Mutating a nanobody against the flagellar protein FliJ

The starting design is a nanobody modelled against a helical surface of FliJ, a bacterial flagellar protein. Nothing here was made or assayed, so every structure and every effect on binding is a computed prediction.

Target sequence: MSKLDELKKRERELLYQLEDNGKEKYRTKELIETFEGYDRASHRYQNDLWEAAYQSRYAGQLEETLLQRNQLKNQILENLSYRMDDLKKEKFRLEGDLDAVYYERRKELEREEEKRHGH

Starting nanobody: QVQLVESGGGLVQAGGSLRLSCAASGSNLSGYAIGWYRQAPGKQRELVAVIDLEGDTMYADSVEGRSTISSDNAKNTVYLQLSSLKPEDTAVYYCNAREYVGGVPDEENRYWGQGTQVTVSS

In silico complex, binder last:
């Protein structure tokens, strides 16, 4: 396999990974938006439940349960945010790698031109 | 068919700041992802910062925390603000515009400016 053929293969691999990255970014963004919608609805139910039960003998147990749910919610949103950040860093790295392949491809084409006109 | 012209380079003391500009003509930059690259003598060109079509920004580790890429669509210009400059930042800085086709960069629609020299003295 020629050097130019190797560079073309590497280019195709990088372009495929960039396409996959874009699909994962879109999917993660949709998950965040969906979860935020769920969170808004849940917040309203939590307020209604607390108003119904805050004077009952179960108020302490209810408060602890609501705090635990809120902690889990925050963990989920934080994890999705980390995934978005990772996808952005991956895209940046892939584009840098692709630029390096384009540079080497240009250099290899110049070397092949020199061989044809050598001497 | 976009033409890019970089400006704002120069000689600066270590610890100083510069704002580089990438002015476009021939087409609106809002359709392109814009990257800033730099190349020191004898070294490979490296990607420094990107602003994509959605306005998301990313930076190389070497300039993270001391650079900001931004755009002014009314002036058809993208800026790279560099601060806390180090001698290692000495290079020719290029801006690049690229179009995406189907979510991937299109090599044929990649445009480069001529570059602007940044020299950081100790």
């Amino acid at each position: 396999m020629s050097k130019l053929d190797e560079l073309k293969k590497r280019e195709r691999e990088l372009l495929y990974q960039l396409e996959d990255n874009g699909k994962e970014k879109y999917r993660t963004k949709e998950l965040i938006e969906t979860f935020e919608g769920y969170d808004r609805a849940s917040h309203r139910y939590q307020n209604d439940l607390w108003e119904a039960a805050y004077q009952s003998r179960y108020a302490g147990q209810l408060e602890e349960t609501l705090l635990q749910r809120n902690q889990l919610k925050n963990q989920i949103l934080e994890n999705l945010s980390y995934r978005m950040d990772d996808l952005k860093k991956e895209k940046f790295r892939l584009e840098g790698d692709l630029d390096a392949v384009y540079y080497e491809r240009r250099k290899e084409l110049e070397r092949e031109e020199e061989k044809r006109h050598g001497h | 068919q976009v033409q890019l012209v970089e400006s704002g380079g120069g000689l600066v003391q270590a610890g100083g700041s510069l704002r580089l500009s990438c002015a476009a003509s021939g087409s609106n930059l809002s359709g392109y992802a814009i990257g800033w690259y730099r190349q020191a003598p004898g070294k490979q060109r490296e990607l420094v910062a990107v602003i994509d079509l959605e306005g998301d920004t990313m930076y190389a580790d070497s300039v993270e925390g001391r650079s900001t890429i931004s755009s002014d669509n009314a002036k058809n210009t993208v800026y790279l603000q560099l601060s806390s400059l180090k001698p290692e930042d000495t290079a020719v800085y290029y801006c690049n515009a690229r179009e995406y086709v189907g979510g991937v960069p299109d090599e044929e629609n990649r445009y480069w400016g001529q570059g602007t020299q940044v020299t950081v003295s100790s």

Residues are numbered sequentially along each chain, without an antibody numbering scheme. The nanobody's CDR2 presents acidic D52, E54 and D56 to target K25, K88 and K91, while its L47, V50, M58 and A60 gather around target F92. In CDR3, V104 and P105 lie against target L15, L18 and L98, Y100 hydrogen-bonds to target E95, and R98 and R110 form salt bridges with target D99. Framework Y37 and Q44 reach target D99 and Y103, respectively.

All mutations are in the nanobody. Each mutant is built from and compared with the current lead, the best design up to that point.

D56N, in CDR2, is predicted to be damaging. The aspartate forms salt bridges with target K25 and K88, and with asparagine the model finds no reliable placement for the nanobody. The two side chains are nearly the same size, so the lost negative charge is the likely cause. The starting design stays.

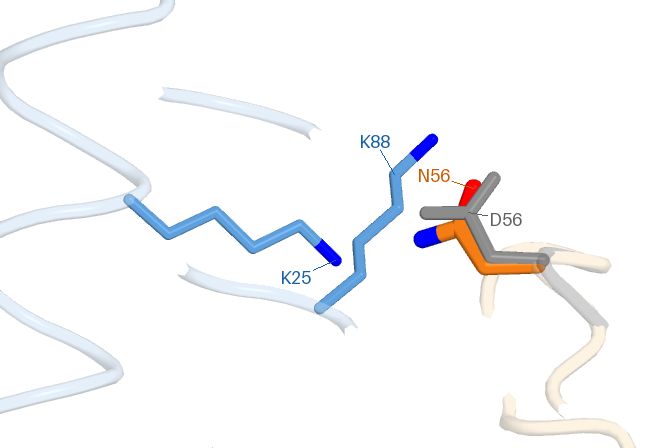
D56N laid onto the earlier design's pose near target K25 and K88, with the old side chain gray, the new one orange and target residues blue. The close-ups each come from a single predicted structure, whose polar contacts are dashed; the text goes by what most predictions agree on, which may be fewer bonds.

Y59L, also in CDR2, is predicted to be tolerated, with no clear gain. Tyrosine and leucine both only graze target F92, so the ring seems to contribute little. Nanobody L47 picks up a contact with target G96, but the mutation is not kept.

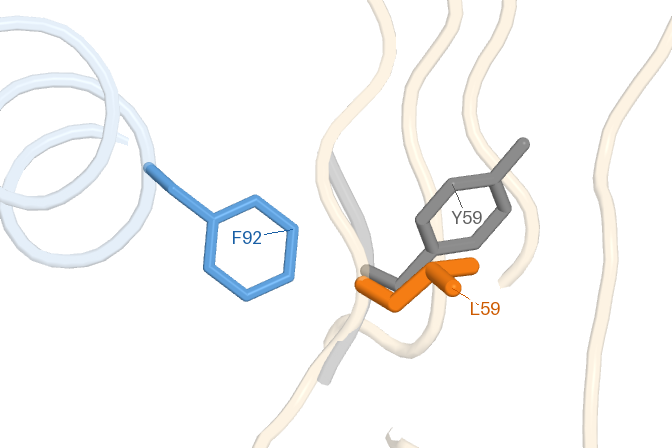
Y59L beside target F92.

Combining D52P and D56S in CDR2 with Y100F and P105Y in CDR3 is expected to hurt. The mutations remove charges that pair with target K91, K25 and K88, take away the hydroxyl suited to bonding with target E95, and put a large ring where proline meets target L18 and L98. No dependable complex emerges, and the blame cannot be divided. The set is dropped.

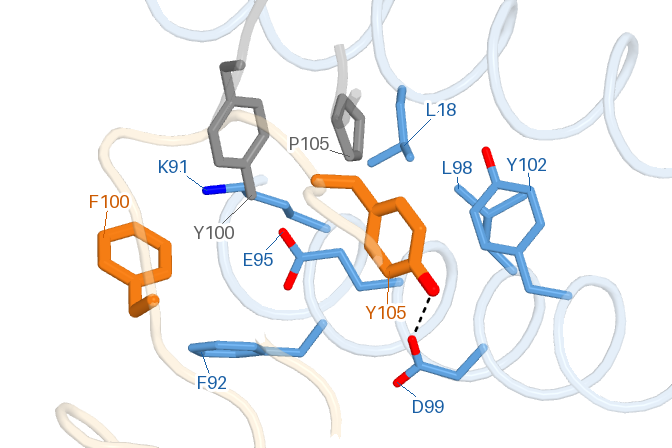
P105Y and Y100F near target L18, E95 and L98.

With E99V in CDR3, computed binding is about unchanged. Neither side chain holds a lasting contact with FliJ. Elsewhere, nanobody L47 reaches target G96 and nanobody D56 loses its bridge to target K25, with no net benefit, so the glutamate stays.

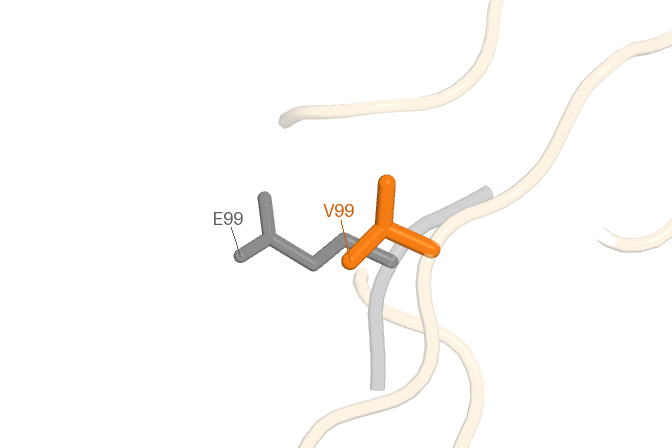
E99V, with no target residue close enough to draw.

A mutant with V50R and D56Y in CDR2 and E107I and R110F in CDR3 is less likely to bind, by the model. It places a charge where valine touches target F92, replaces the glutamate lying against target Y102, and gives up salt bridges to target K25, K88 and D99. Any of these could explain why its docking is uncertain, and none is kept.

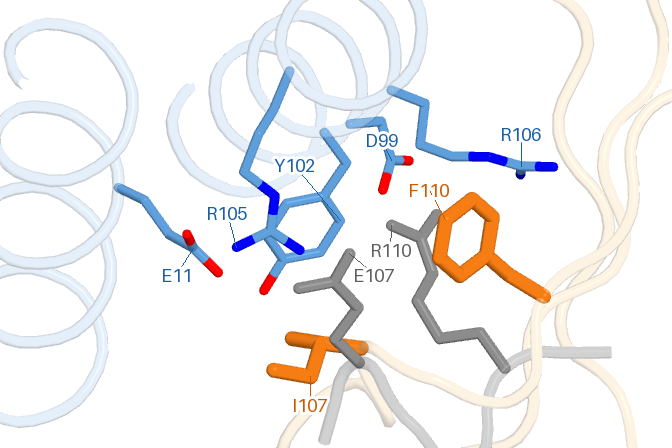
E107I and R110F near target D99, Y102 and R105.

G103F, in CDR3, is predicted to be advantageous. Glycine makes no stable contact, whereas the phenylalanine lies across target E19, G22 and K23. A glycine in a helix leaves a shallow hollow, and the ring probably benefits from covering the one at target G22 along with the carbon stems of its neighbors. Although nanobody E54 loses its bridge to target K25, this becomes the current lead.

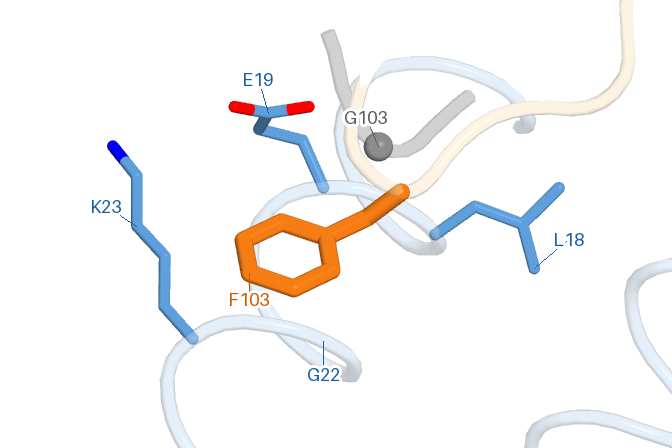
G103F with target E19, G22 and K23.

Predicted affinity is higher with A33S in CDR1. Neither alanine nor serine steadily touches FliJ, so the effect is presumably indirect. Nanobody E54 pairs with target K29, V104 and P105 gain contacts with target E19 and L18, and F103 slips off target E19. These shifts do not show how serine helps, but it is carried forward.

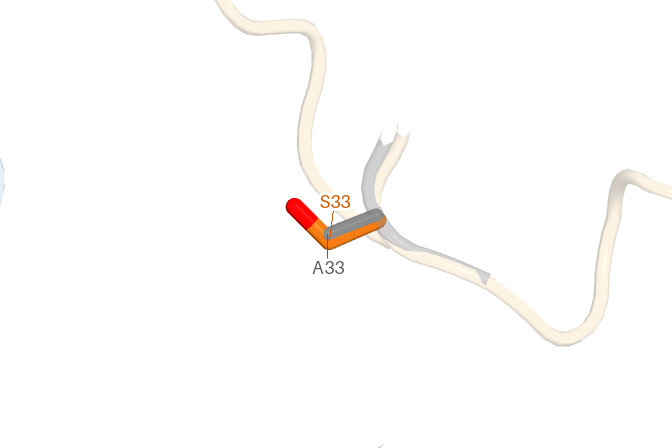
A33S, with no target residue within drawing range.

Computed binding goes down with F103Q and R110Y, both in CDR3. Glutamine keeps the contact with target G22 but loses K23. Tyrosine trades the salt bridge to target D99 for a hydrogen bond and leans on target Y102. Nanobody R45 now pairs with target D99, but R98 loses its bridges to target E95 and D99. Thinner coverage of the helix may contribute, though neither mutation is isolated. Both are discarded.

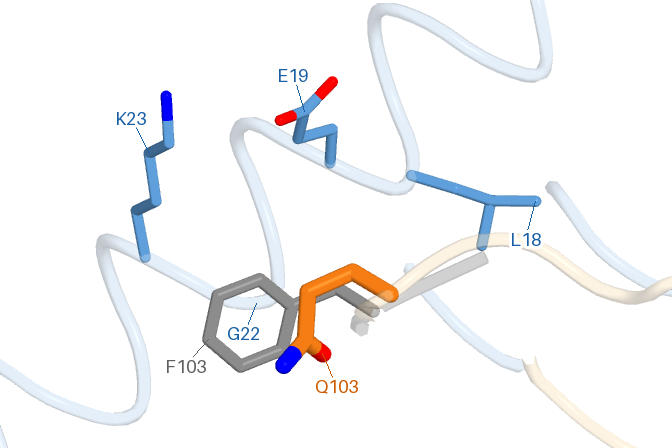
F103Q with target E19, G22 and K23.

L29I, in CDR1, leaves predicted affinity about where it was. It exchanges similar hydrophobic side chains at a position with no regular target contact. Nanobody F103 regains target E19, but the current lead is unchanged.

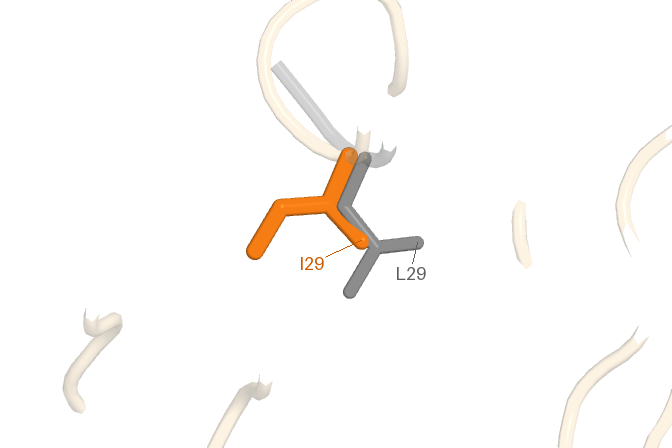
L29I, with no target residue near enough to show.

Y59F in CDR2, together with Y100T, F103W and V104F in CDR3, is predicted to be damaging. Position 59 still only brushes target F92. The short threonine loses the tyrosine's contact with target K91 and its hydrogen bond to target E95. Tryptophan keeps target G22 but loses K23, and the phenylalanine at 104 keeps target L15 and E19 but loses L18. The larger side chains thus reach less of the helix, which suggests a poorer fit, although the threonine could matter as much. The mutant is set aside.

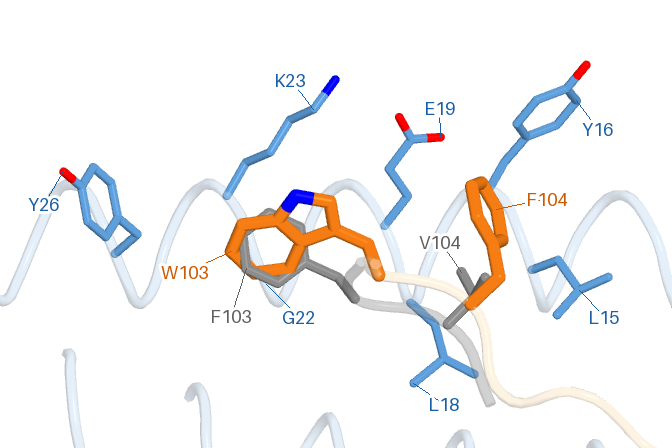
F103W and V104F along target L15, L18, E19, G22 and K23.

The CDR3 pair D106V and R110I is expected to help. Position 106 has no persistent contact before or after, while isoleucine gives up the arginine's bridge to target D99 and rests against target Y102. Nanobody R98 and Y37 also lose their polar links to target D99, but framework R45 takes over the salt bridge, and both it and nanobody Q39 engage target Y103. The gain may come from this rearrangement or from the nonpolar contact with the tyrosine ring. Both mutations enter the current lead.

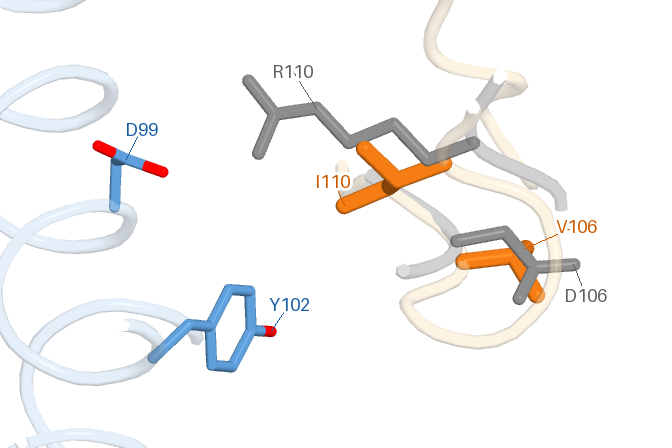
R110I and D106V, with target D99 and Y102.

Predicted affinity is much lower with D56N in CDR2 and F103R in CDR3. In the current lead, the aspartate pairs with target K88 and the ring spans target E19, G22, K23 and Y26. The mutant has no trustworthy bound arrangement. D56N is unfavorable even alone, so the arginine's share is unknown, and neither is kept.

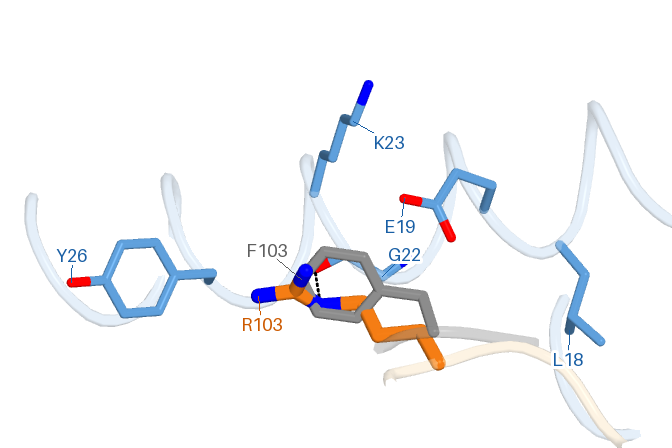
F103R near target E19, G22, K23 and Y26.

D52R in CDR2 with F103V in CDR3 is expected to hurt badly. The aspartate only skirts target K25 and K91, but an arginine there would bring positive charge toward both lysines. Valine is probably too short to cover the patch around target G22. The model cannot settle on a complex, so both explanations remain inferences, and the pair is dropped.

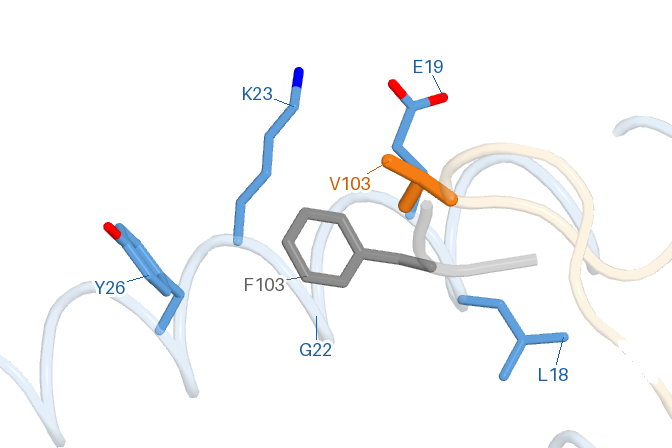
F103V laid onto the earlier design's pose near target E19, G22, K23 and Y26.

With D56R in CDR2, computed binding goes down sharply. The salt bridge to target K88 disappears, and the arginine sits near the like charge of target K25. Bridges from nanobody R45 to target D99 and from nanobody E54 to target K29 go as well. Together with D56N, this suggests that the lysines favor an acid here. The aspartate is retained.

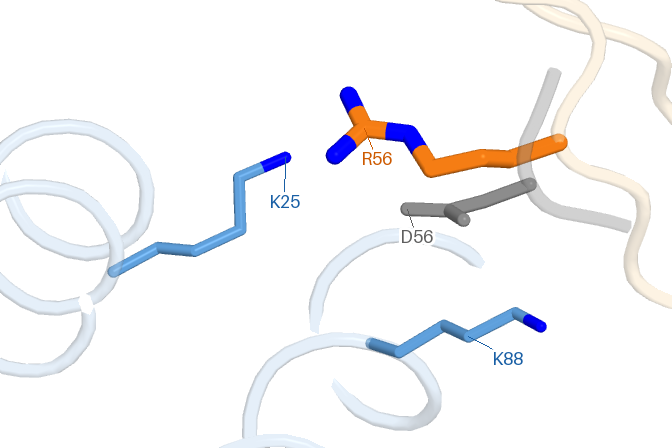
D56R with target K25 and K88.

A mutant carrying E54D and D56H in CDR2 and R98D and F103L in CDR3 is far less likely to bind, by the model. It shortens the acid that reaches target K29, removes the one paired with target K88, turns the partner of target E95 into a like charge, and replaces the ring over target G22. No reliable placement is found to separate these effects, and the set is discarded.

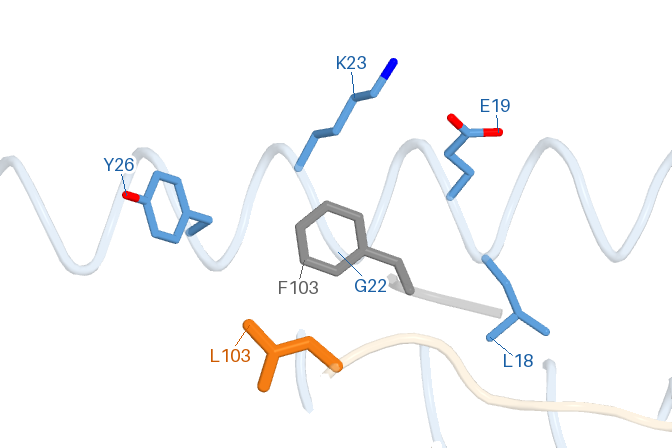
F103L laid onto the earlier design's pose near target E19, G22, K23 and Y26.

R98N and I110V, both in CDR3, are predicted to be tolerated. Asparagine drops the salt bridge to target E95, and the shorter valine no longer holds against target Y102. With little net change, neither contact appears essential. The current lead stays as it is.

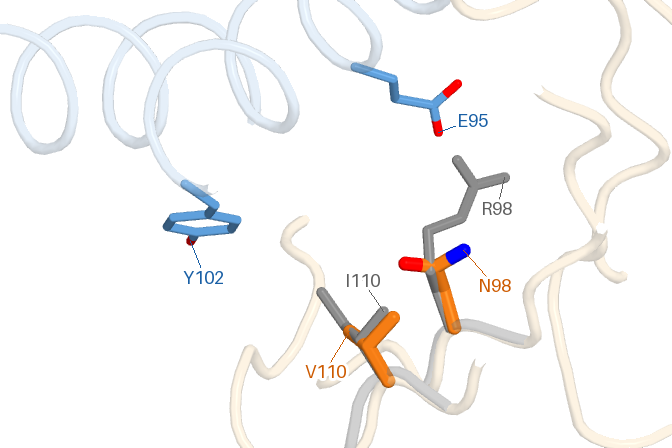
R98N and I110V with target E95 and Y102.

Computed binding goes up with M58Q in CDR2 and R98S, V101R and N109L in CDR3. Glutamine touches target K88, K89 and F92 just as methionine does, and its polar tip may suit the lysines. Serine gives up the bridge to target E95, and positions 101 and 109 make no sustained contact before or after. Nanobody D52 regains its salt bridge with target K91. No single mutation can be credited, and all four join the current lead.

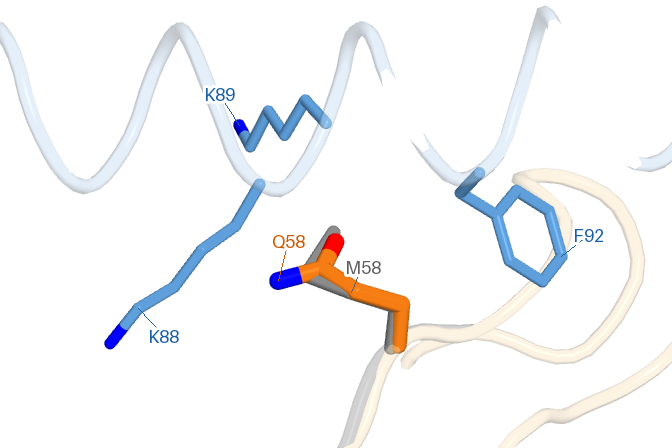
M58Q with target K88, K89 and F92.

Q58E, in CDR2, is predicted to be neutral. Glutamate lies against the same target K88, K89 and F92 but forms no salt bridge, which suggests that reach matters more than charge here. The glutamine remains.

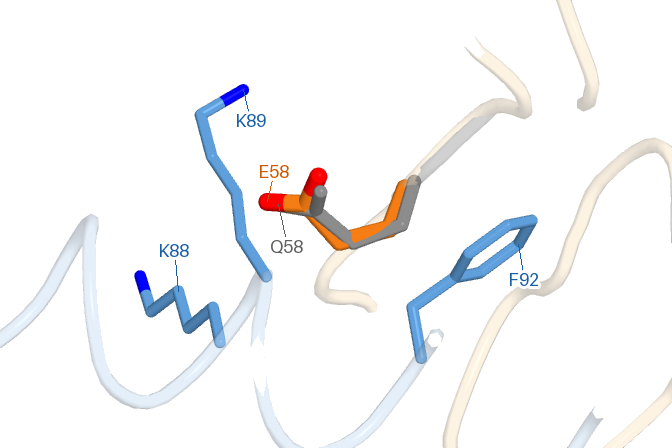
Q58E with target K88, K89 and F92.

The best design overall carries A33S, M58Q, R98S, V101R, G103F, D106V, N109L and R110I. It is predicted to bind far better than the start, and the model is confident about its interface.

Final nanobody: QVQLVESGGGLVQAGGSLRLSCAASGSNLSGYSIGWYRQAPGKQRELVAVIDLEGDTQYADSVEGRSTISSDNAKNTVYLQLSSLKPEDTAVYYCNASEYRGFVPVEELIYWGQGTQVTVSS

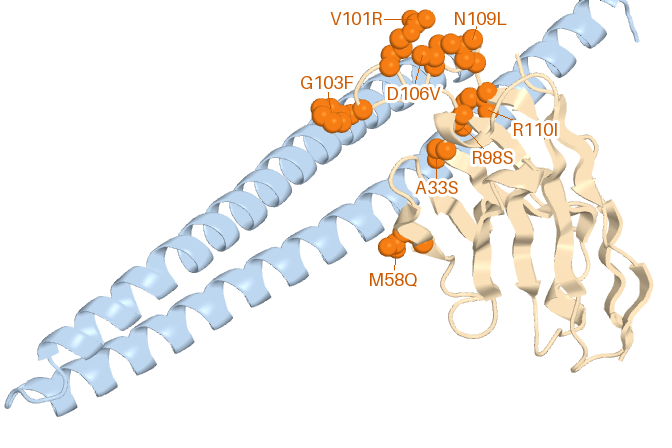
The whole final complex, with FliJ pale blue, the nanobody pale orange and side chains that differ from the start as orange spheres.

Against FliJ, the predictions favor an acidic CDR2 facing the target's lysines. The clearest case is nanobody D56, paired with target K88, with D52 alongside at target K91. They also favor phenylalanine at nanobody position 103, covering target E19, G22 and K23, with compact V104 and P105 continuing along target L15, L18 and L98. Every mutant that replaces this phenylalanine fares worse, though always with other mutations present.

In the preferred model, nanobody L47, V50 and A60 give target F92 nonpolar surroundings, joined by a long side chain at 58. Nanobody Y100 hydrogen-bonds to target E95, I110 meets target Y102, and framework R45 supplies the positive partner for target D99, so the CDR3 arginines at 98 and 110 appear dispensable. Serine at nanobody position 33 is favored for reasons the contacts leave open. The predictions argue most firmly against neutralizing or reversing the charge of nanobody D56, and more tentatively against a positive charge at 52 or extra bulk at 103 and 104.